# Mutating a minibinder against an archaeal Lrp/AsnC regulator

Our target is an Lrp/AsnC family transcriptional regulator from a Candidatus Woesearchaeota archaeon, possibly a single domain of it.

The target's sequence: MKFATKKDVLLMSFFRNNARENLTRISRITRIPVSTIFDKLRDYEKELVKKHTTLLDFRKLGFDIKVNVLYRISRDSREEFKNFVMMHENVNSIFKINNGFDFLVEAIFRDLNDYHKFNEQLEKFNIQVKQEMFILEDLKREGFLSDMNKTESLFVEE

The starting minibinder: SHLEMLREVAEFYIKNGINDRDETTEAFRMLFEEAVEKGASPEEQKEFLKLMAELKEEVINSQ

Here is the predicted structure of the unmutated complex.
């Protein structure tokens, strides 16, 4: 399995935690030569990393509302709903899910009035079930495979 | 080659906005020590040090 060695998981954890992590710090902690770390990182960038992004504190930009909404959409409207939500400027994430729902949508707004306008735009779709969960605080984001001390147990050596 | 590795690491730093003088200096020093341990000749070492000085300034002055 490509990229499944203990060394790969260890190195990925540093960059999952901080994409701008110092190569020298990684080298000192792991005792892996800088050249080896860099060769691995180049391989990850080529074949494993989907993209680089930045986590932002949206409240500092005036976006005070974050909501996660579960939707079940009638079959006749489902594809149109998906396409509309996929392109909507307020939508941060959309997931295809199971267990009685079609989508989980995370969206971000300045205030409840803007959220109301978003909901009005969705009235044209045949929404069968809707369950809203307002997010009060992000407690942990992007934590998976980001701590070198916790990653080894997730992988079985051959 | 050792020189090619140095160029690639410098390019990586520039692309990723890593322009800290201390980190760049230490990373290049570690690469130099690796080259010496792998048997770089005195002439290769001189070339490395010359290129290292040039690339360090490029990294530090990058945005």

Every structure and binding outcome here is a computer prediction, and none has been measured.

## E8G + E34P

With E8G + E34P, predicted binding is weaker than for the starting design, which remains the running best. In the binder's first helix, Glu8 lies against target Phe38 and pairs with Arg42; glycine only grazes the ring. In the second helix, Glu34 hydrogen-bonds to the target's Ser35 side chain and the backbone of Val34 and Ser35; proline gives all that up. Both newcomers also tend to destabilize helices.

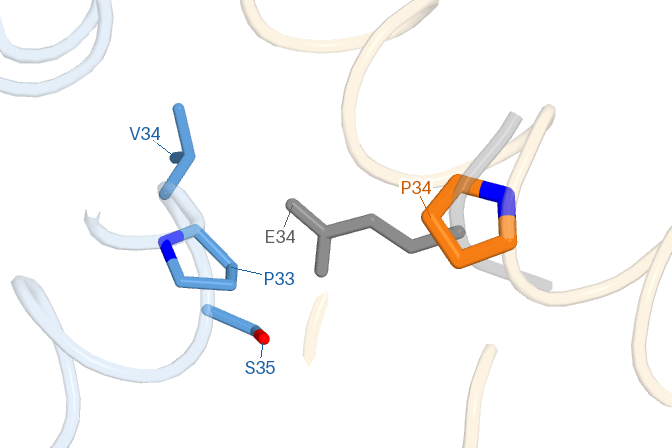
E34P beside target Pro33, Val34 and Ser35, with the old side chain gray, the new one orange and target residues blue. The close-ups each come from a single predicted structure, whose polar contacts are dashed; the text counts only contacts that most of the models share.

## E8A + F12Y

E8A + F12Y ranks higher and becomes the running best. The binder's Ala8 still touches target Phe38, so the salt bridge to Arg42 appears dispensable. Tyr12, like the phenylalanine before it, rests against target Phe38 and Leu41. Alanine suits a helix and tyrosine adds a hydroxyl, but no new contact explains the gain.

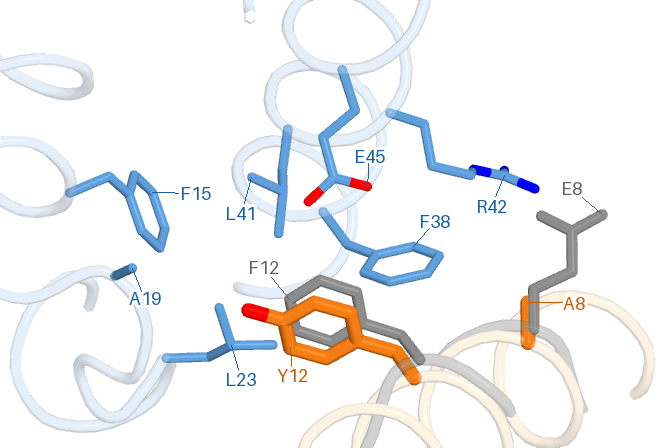
F12Y and E8A among target residues including Leu23, Phe38, Leu41 and Arg42.

## M5I + E23T + E34K

The variant M5I + E23T + E34K ranks lower. Binder Ile5 keeps methionine's contacts with target Ser35 and Phe38. Binder Thr23 trades glutamate's hydrogen bonds at target Leu23 and Thr24 for bonds to Asn22 and, through its own backbone, Thr24. Binder Lys34 only brushes target Ser35, losing glutamate's hydrogen bonds. That may be the main cost, and new bonds from the binder's Tyr12 and Tyr13 do not rescue the variant.

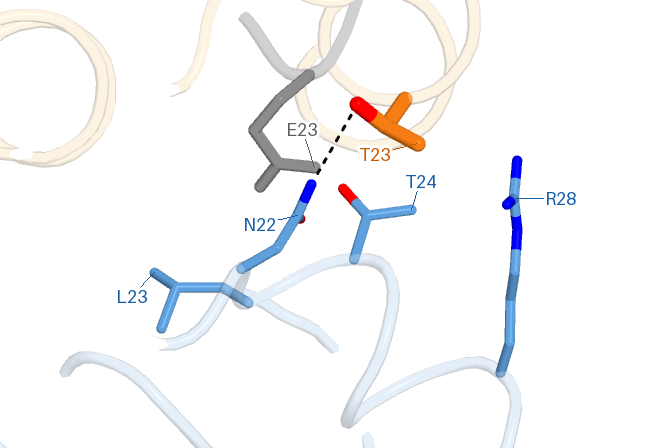
E23T with target Asn22, Leu23, Thr24 and Arg28.

## A8W + E23Y + E26L + M30I

Predicted binding is far weaker for A8W + E23Y + E26L + M30I, and the binder cannot be placed reliably. In the running best, binder Glu23, Glu26 and Met30 surround target Thr24, while Ala8 meets Phe38. Removing both acids and adding large rings plausibly upsets both hydrogen bonding and fit.

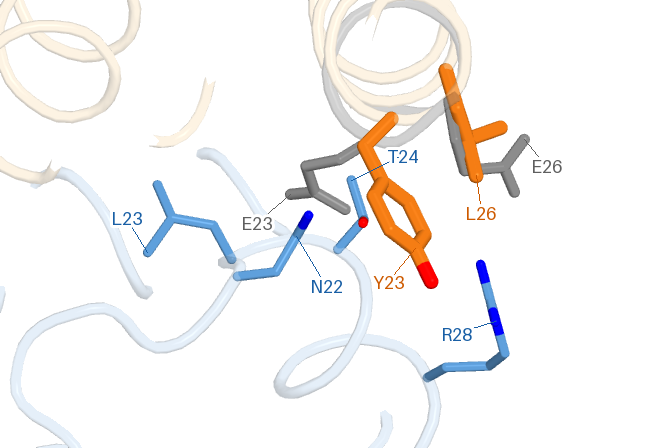
E23Y and E26L near target Asn22, Leu23, Thr24 and Arg28.

## M5E + Y13F + E23D + E34Y

M5E + Y13F + E23D + E34Y is computed to be strongly unfavorable, with no trustworthy complex to inspect. A charge replaces binder Met5 beside target Phe38, and a ring replaces the carboxylate that bonds to target Ser35. Either could be costly. The subtler mutations, at binder positions 13 and 23 near target Leu23, cannot be judged separately.

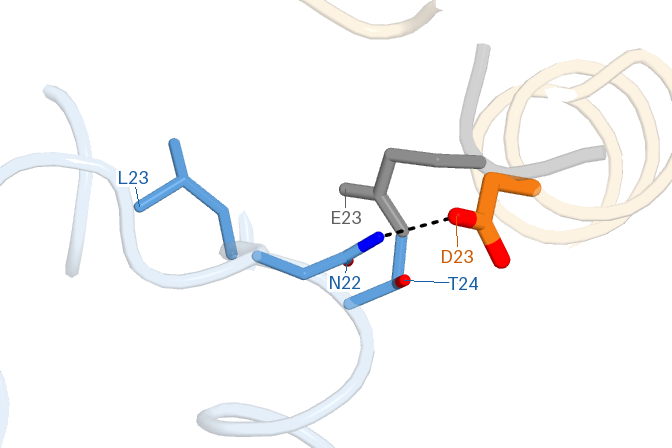
E23D alongside target Asn22, Leu23 and Thr24.

## A8M + E23K + M30H

A8M + E23K + M30H also ranks far lower, and its placement is uncertain. Binder Glu23 accepts hydrogen bonds from the target's Leu23 and Thr24 backbone, which lysine's side chain cannot do. Meanwhile, polar histidine replaces binder Met30 against target Val34, and position 8 grows beside Phe38. Any of these might contribute.

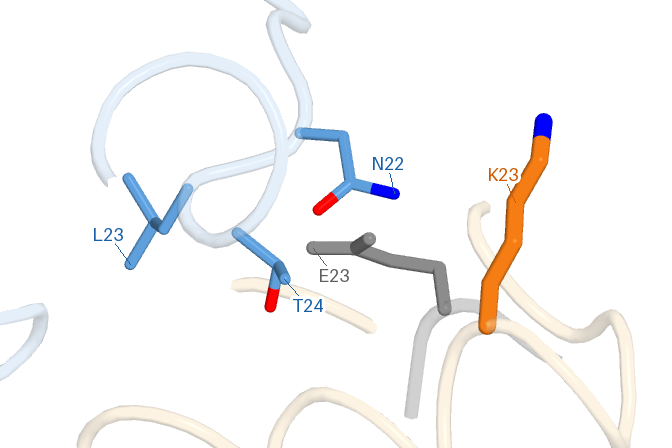
E23K next to target Asn22, Leu23 and Thr24.

## S1G + E23D + E26D

S1G + E23D + E26D gives stronger predicted binding, and we carry all three forward. Binder position 1 stays away from the interface. Binder Asp23 gives up glutamate's bonding pattern, hydrogen-bonding instead to target Asn22 and, by its backbone, Thr24. It and Asp26 both form salt bridges with target Arg28, so the shorter acids seem well placed. The binder's Tyr12 also gains a bond to the target's Glu21 backbone, and Tyr13 to Asn22, while some packing by the second helix slips. Notice that E23D has now appeared with opposite outcomes: its companions matter.

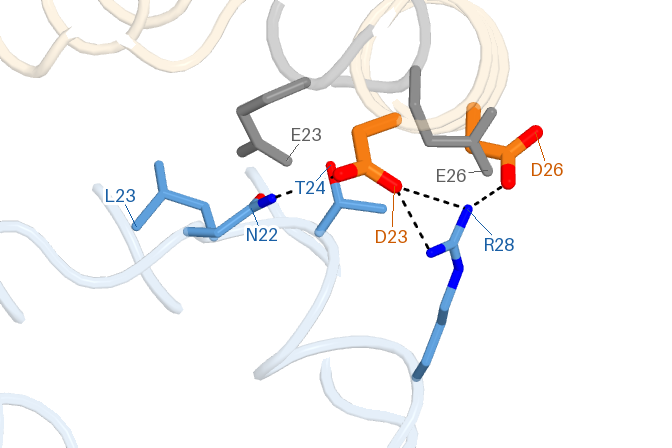
E23D and E26D with target Asn22, Leu23, Thr24 and Arg28.

## T24V + A27V + F32Y + V59T

T24V + A27V + F32Y + V59T is computed to be favorable, giving us a new running best. Of these binder positions, only 27 consistently touches the target. Alanine there reaches target Val34, and valine reaches Thr24 as well. Binder Val9 moves from target Val34 to Leu23, and Tyr13 shifts its bonding from Thr24 to the Leu23 backbone. Snugger packing is a reasonable explanation, though the other mutations could help indirectly.

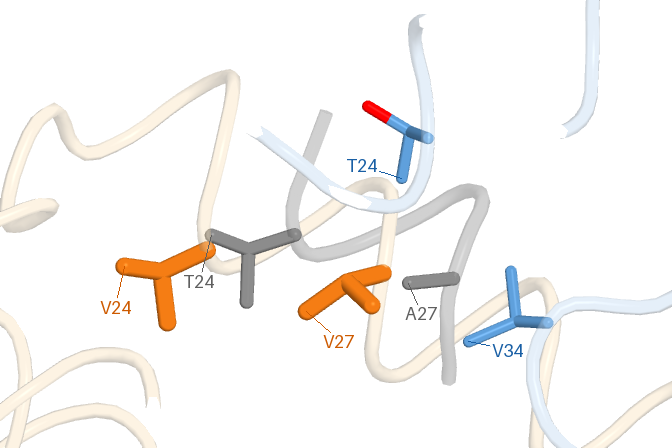
The binder's A27V and T24V, with the target's Thr24 and Val34.

## N16D + L31E

With N16D + L31E, predicted binding is much weaker and no dependable arrangement emerges. In the running best, binder Asn16 lies against target Arg20, and Leu31 against Val34 and Ser35. An acid near arginine looks reasonable. The likelier trouble is Glu31, since burying a charge against valine means shedding water with little in return.

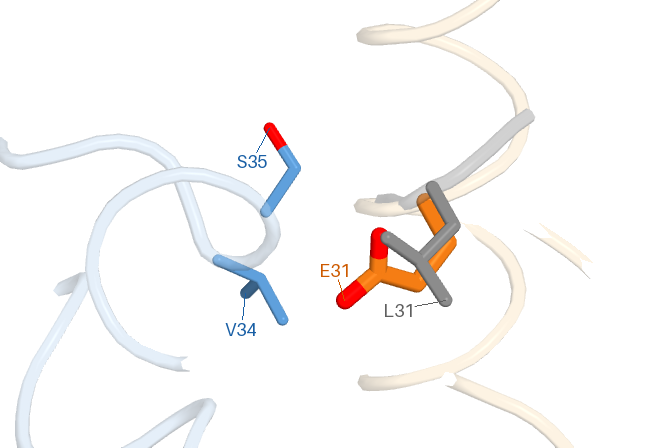
L31E overlaid on the earlier design's pose, beside target Val34 and Ser35.

## M5A + A8T

M5A + A8T ranks far lower and leaves the binding mode unresolved. Both binder positions border target Phe38. Alanine lacks methionine's reach toward that ring and Ser35, while threonine brings a polar, branched side chain less suited to a helix. We can infer that this patch is sensitive, without knowing which mutation matters more.

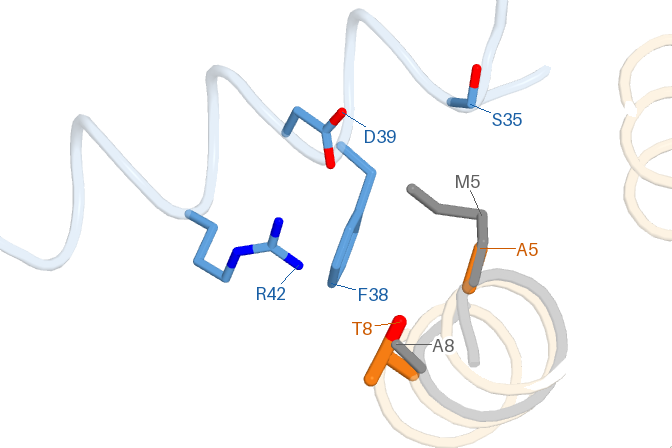
M5A and A8T near target Ser35, Phe38, Asp39 and Arg42.

## M5Q + Y12R + V27T + E34R

The combination M5Q + Y12R + V27T + E34R is computed to be highly unfavorable, with no convincing docking. Binder Met5, Tyr12 and Val27 supply nonpolar surface to target Phe38, Leu41 and Val34, and each becomes more polar. Arginine at binder position 34 also cannot accept the backbone hydrogen bonds that glutamate does.

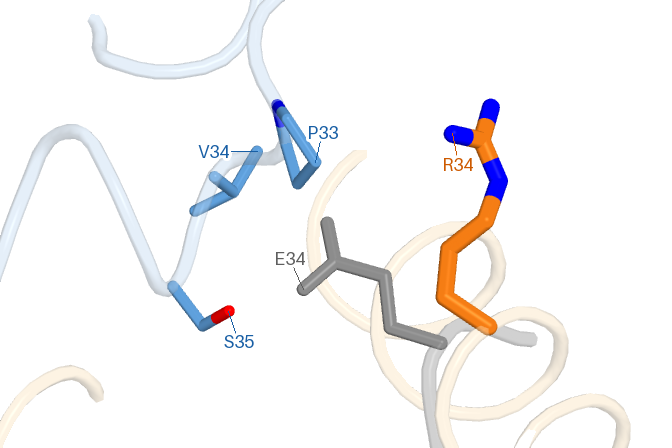
E34R superimposed on the earlier design's pose, with target Pro33, Val34 and Ser35.

## Y12K + Y13L + V27M + L31N

Predicted binding becomes far weaker with Y12K + Y13L + V27M + L31N, and the binder finds no clear position. Both binder tyrosines go, taking the rings that cover target Leu23 and the hydroxyls available to the Glu21–Leu23 stretch. Binder positions 27 and 31 become longer and more polar, respectively, beside target Val34. The damage may well be shared.

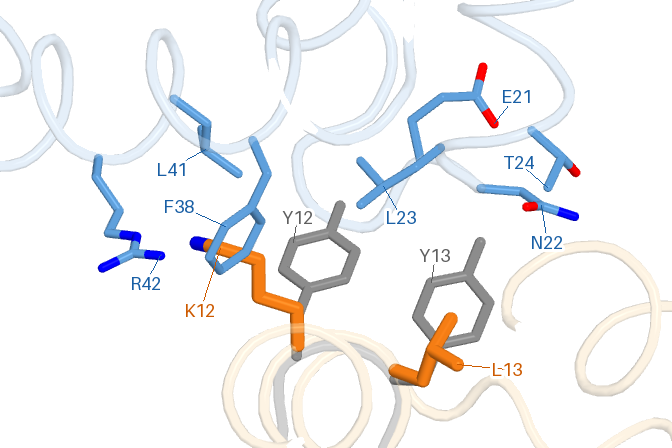
Y12K and Y13L set onto the earlier design's pose, near target residues including Glu21, Asn22, Leu23 and Phe38.

## H2Y + D22E + E33D

H2Y + D22E + E33D ranks about level with the running best and is not kept. None of these binder positions holds a lasting contact with the target, before or after, which fits the lack of change.

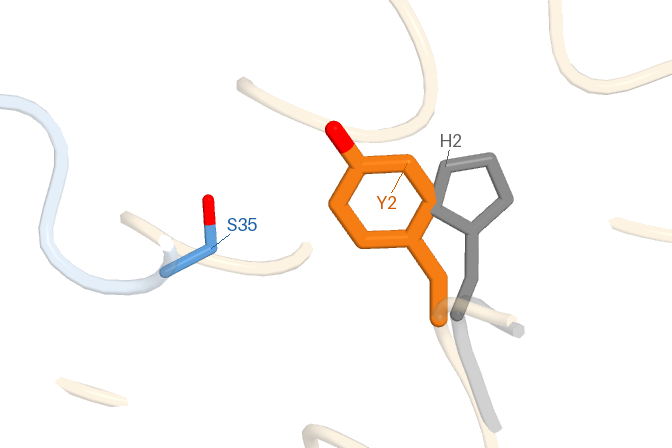
H2Y with target Ser35.

## Y13F + I18G + V27L

Y13F + I18G + V27L ranks much lower, and the binder shifts on the target. Its Phe13 still touches target Leu23 but, without a hydroxyl, loses the bonds to Asn22 and the Leu23 backbone. Binder Leu27 keeps valine's partners, though its bulk may push the helix aside, and loop residue Gly18 retains only a glancing contact with target Arg20. Binder Tyr12 leaves target Glu21 and Leu23 for Glu45. The hold on the target's loop seems to loosen.

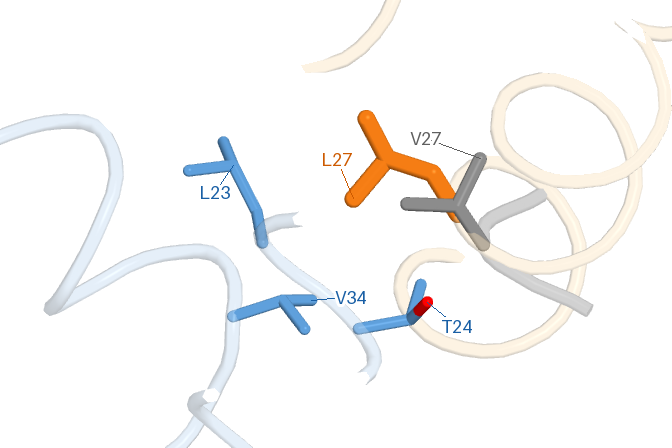
V27L against target Leu23, Thr24 and Val34.

## A8Q + Y13L + V27M + L31Y

For A8Q + Y13L + V27M + L31Y, predicted binding is again much weaker, and the complex is too uncertain to read. Binder Tyr13 loses its hydrogen-bonding group, and position 8 turns polar beside target Phe38. Binder positions 27 and 31 both grow next to target Val34, where crowding is plausible.

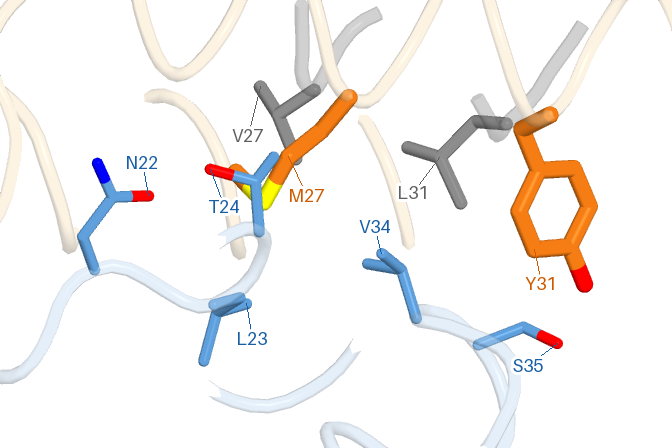
L31Y and V27M mapped onto the earlier design's pose, with target residues including Thr24, Val34 and Ser35.

## A8I + D23N + R29L + L31A

A8I + D23N + R29L + L31A is computed to be very unfavorable, yielding no reliable structure for the pair. Removing binder Arg29 might relieve repulsion from target Arg28, but any benefit is hidden. Alanine cannot fill binder Leu31's space against target Val34 and Ser35, the binder's Asp23 loses its charge beside Asn22, and Ile8 adds bulk at Phe38.

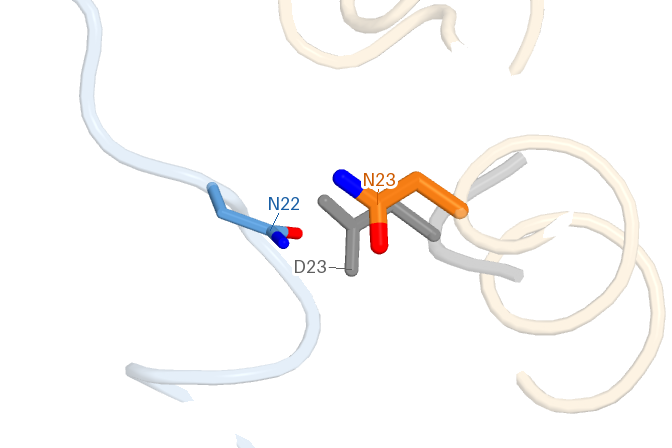
D23N placed on the earlier design's pose, beside target Asn22.

## E4D + Y13N + M30F + K38Q

E4D + Y13N + M30F + K38Q ranks far below the running best. Binder Phe30 actually extends methionine's contacts to target Ser27 and Arg28, and positions 4 and 38 stay peripheral. But binder Asn13 no longer engages the target, and Asp23 loses its bond to target Asn22. Asparagine can hydrogen-bond, yet it is probably too short to stand in for tyrosine.

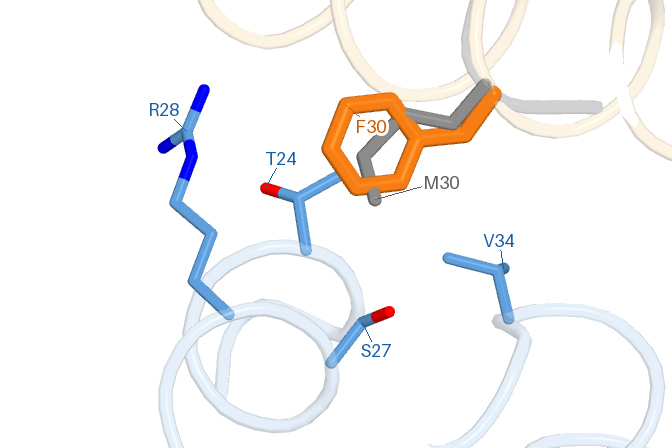
M30F among target Thr24, Ser27, Arg28 and Val34.

## Y12W + N16R + E34Q

With Y12W + N16R + E34Q, predicted binding is far weaker despite new contacts. Binder Arg16 pairs with target Glu45, and Asp23 gains bonds to the target's backbone. However, binder Trp12 keeps tyrosine's packing without its bond to target Glu21, and Tyr13 loses its bonds too. Binder Gln34 holds the target's Ser35 side chain but releases the backbone. That last loss suggests a carboxylate suits this spot better than an amide.

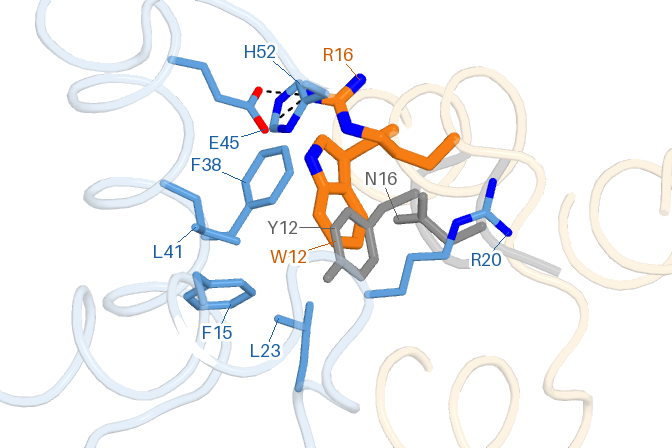
Y12W and N16R with target residues including Arg20, Leu23, Phe38, Leu41 and Glu45.

## D22E + K46R + K50A

D22E + K46R + K50A leaves predicted binding essentially unchanged, so the running best stands. Binder position 22, in the second helix, and positions 46 and 50, in the third, remain clear of the target.

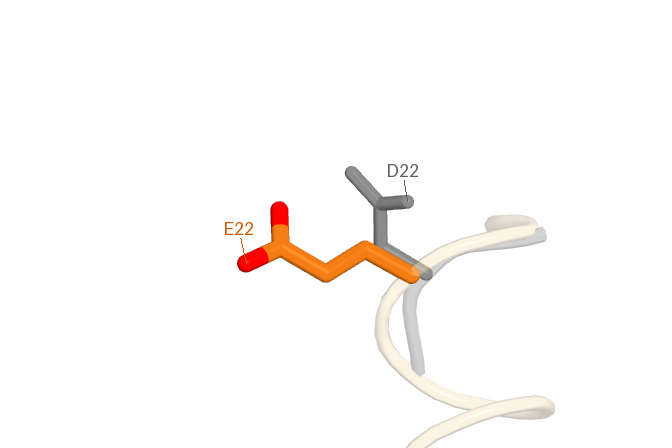
D22E, with no target residue near enough to be drawn.

## What this target wants

The best design overall carries S1G + E8A + F12Y + E23D + T24V + E26D + A27V + F32Y + V59T. It ranks far higher than the start, and its interface is predicted with confidence.

Its sequence: GHLEMLRAVAEYYIKNGINDRDDVTDVFRMLYEEAVEKGASPEEQKEFLKLMAELKEETINSQ

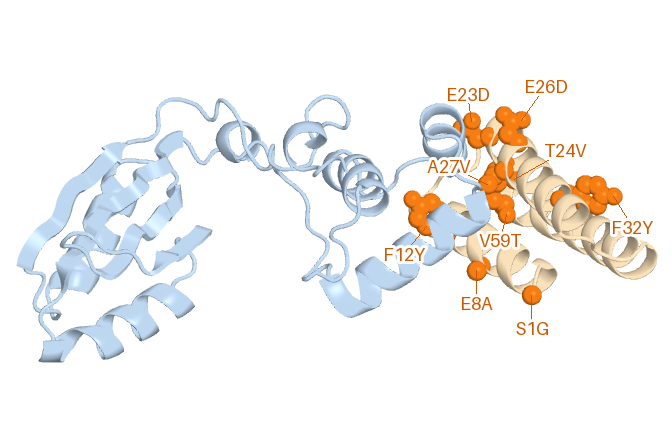
The final complex, with the target pale blue, the binder pale orange and side chains that differ from the start as orange spheres.

Since the mutations come in groups, these lessons are inferences. On the binder's first helix, the predictions favor nonpolar cover for target Leu23, Phe38 and Leu41: Met5, a small Ala8, Val9 and aromatic Tyr12. Tyr12 and Tyr13 also hydrogen-bond to the target's Glu21–Leu23 stretch, and every variant that replaces Tyr13 ranks far lower.

On the second helix, they favor a compact Val27, with Met30 and Leu31, around target Val34. Acids do well on either side: binder Asp23 at target Asn22, Asp26 at Arg28, and Glu34 at the backbone of Val34 and Ser35. No variant that replaces Glu34 improves on the running best.

The predictions argue against putting charges into the nonpolar patches, trimming binder Met5 or Leu31 to alanine, enlarging Val27, or trading away hydrogen bonds to the target's backbone for extra contacts elsewhere. Conservative changes away from the interface often make little difference.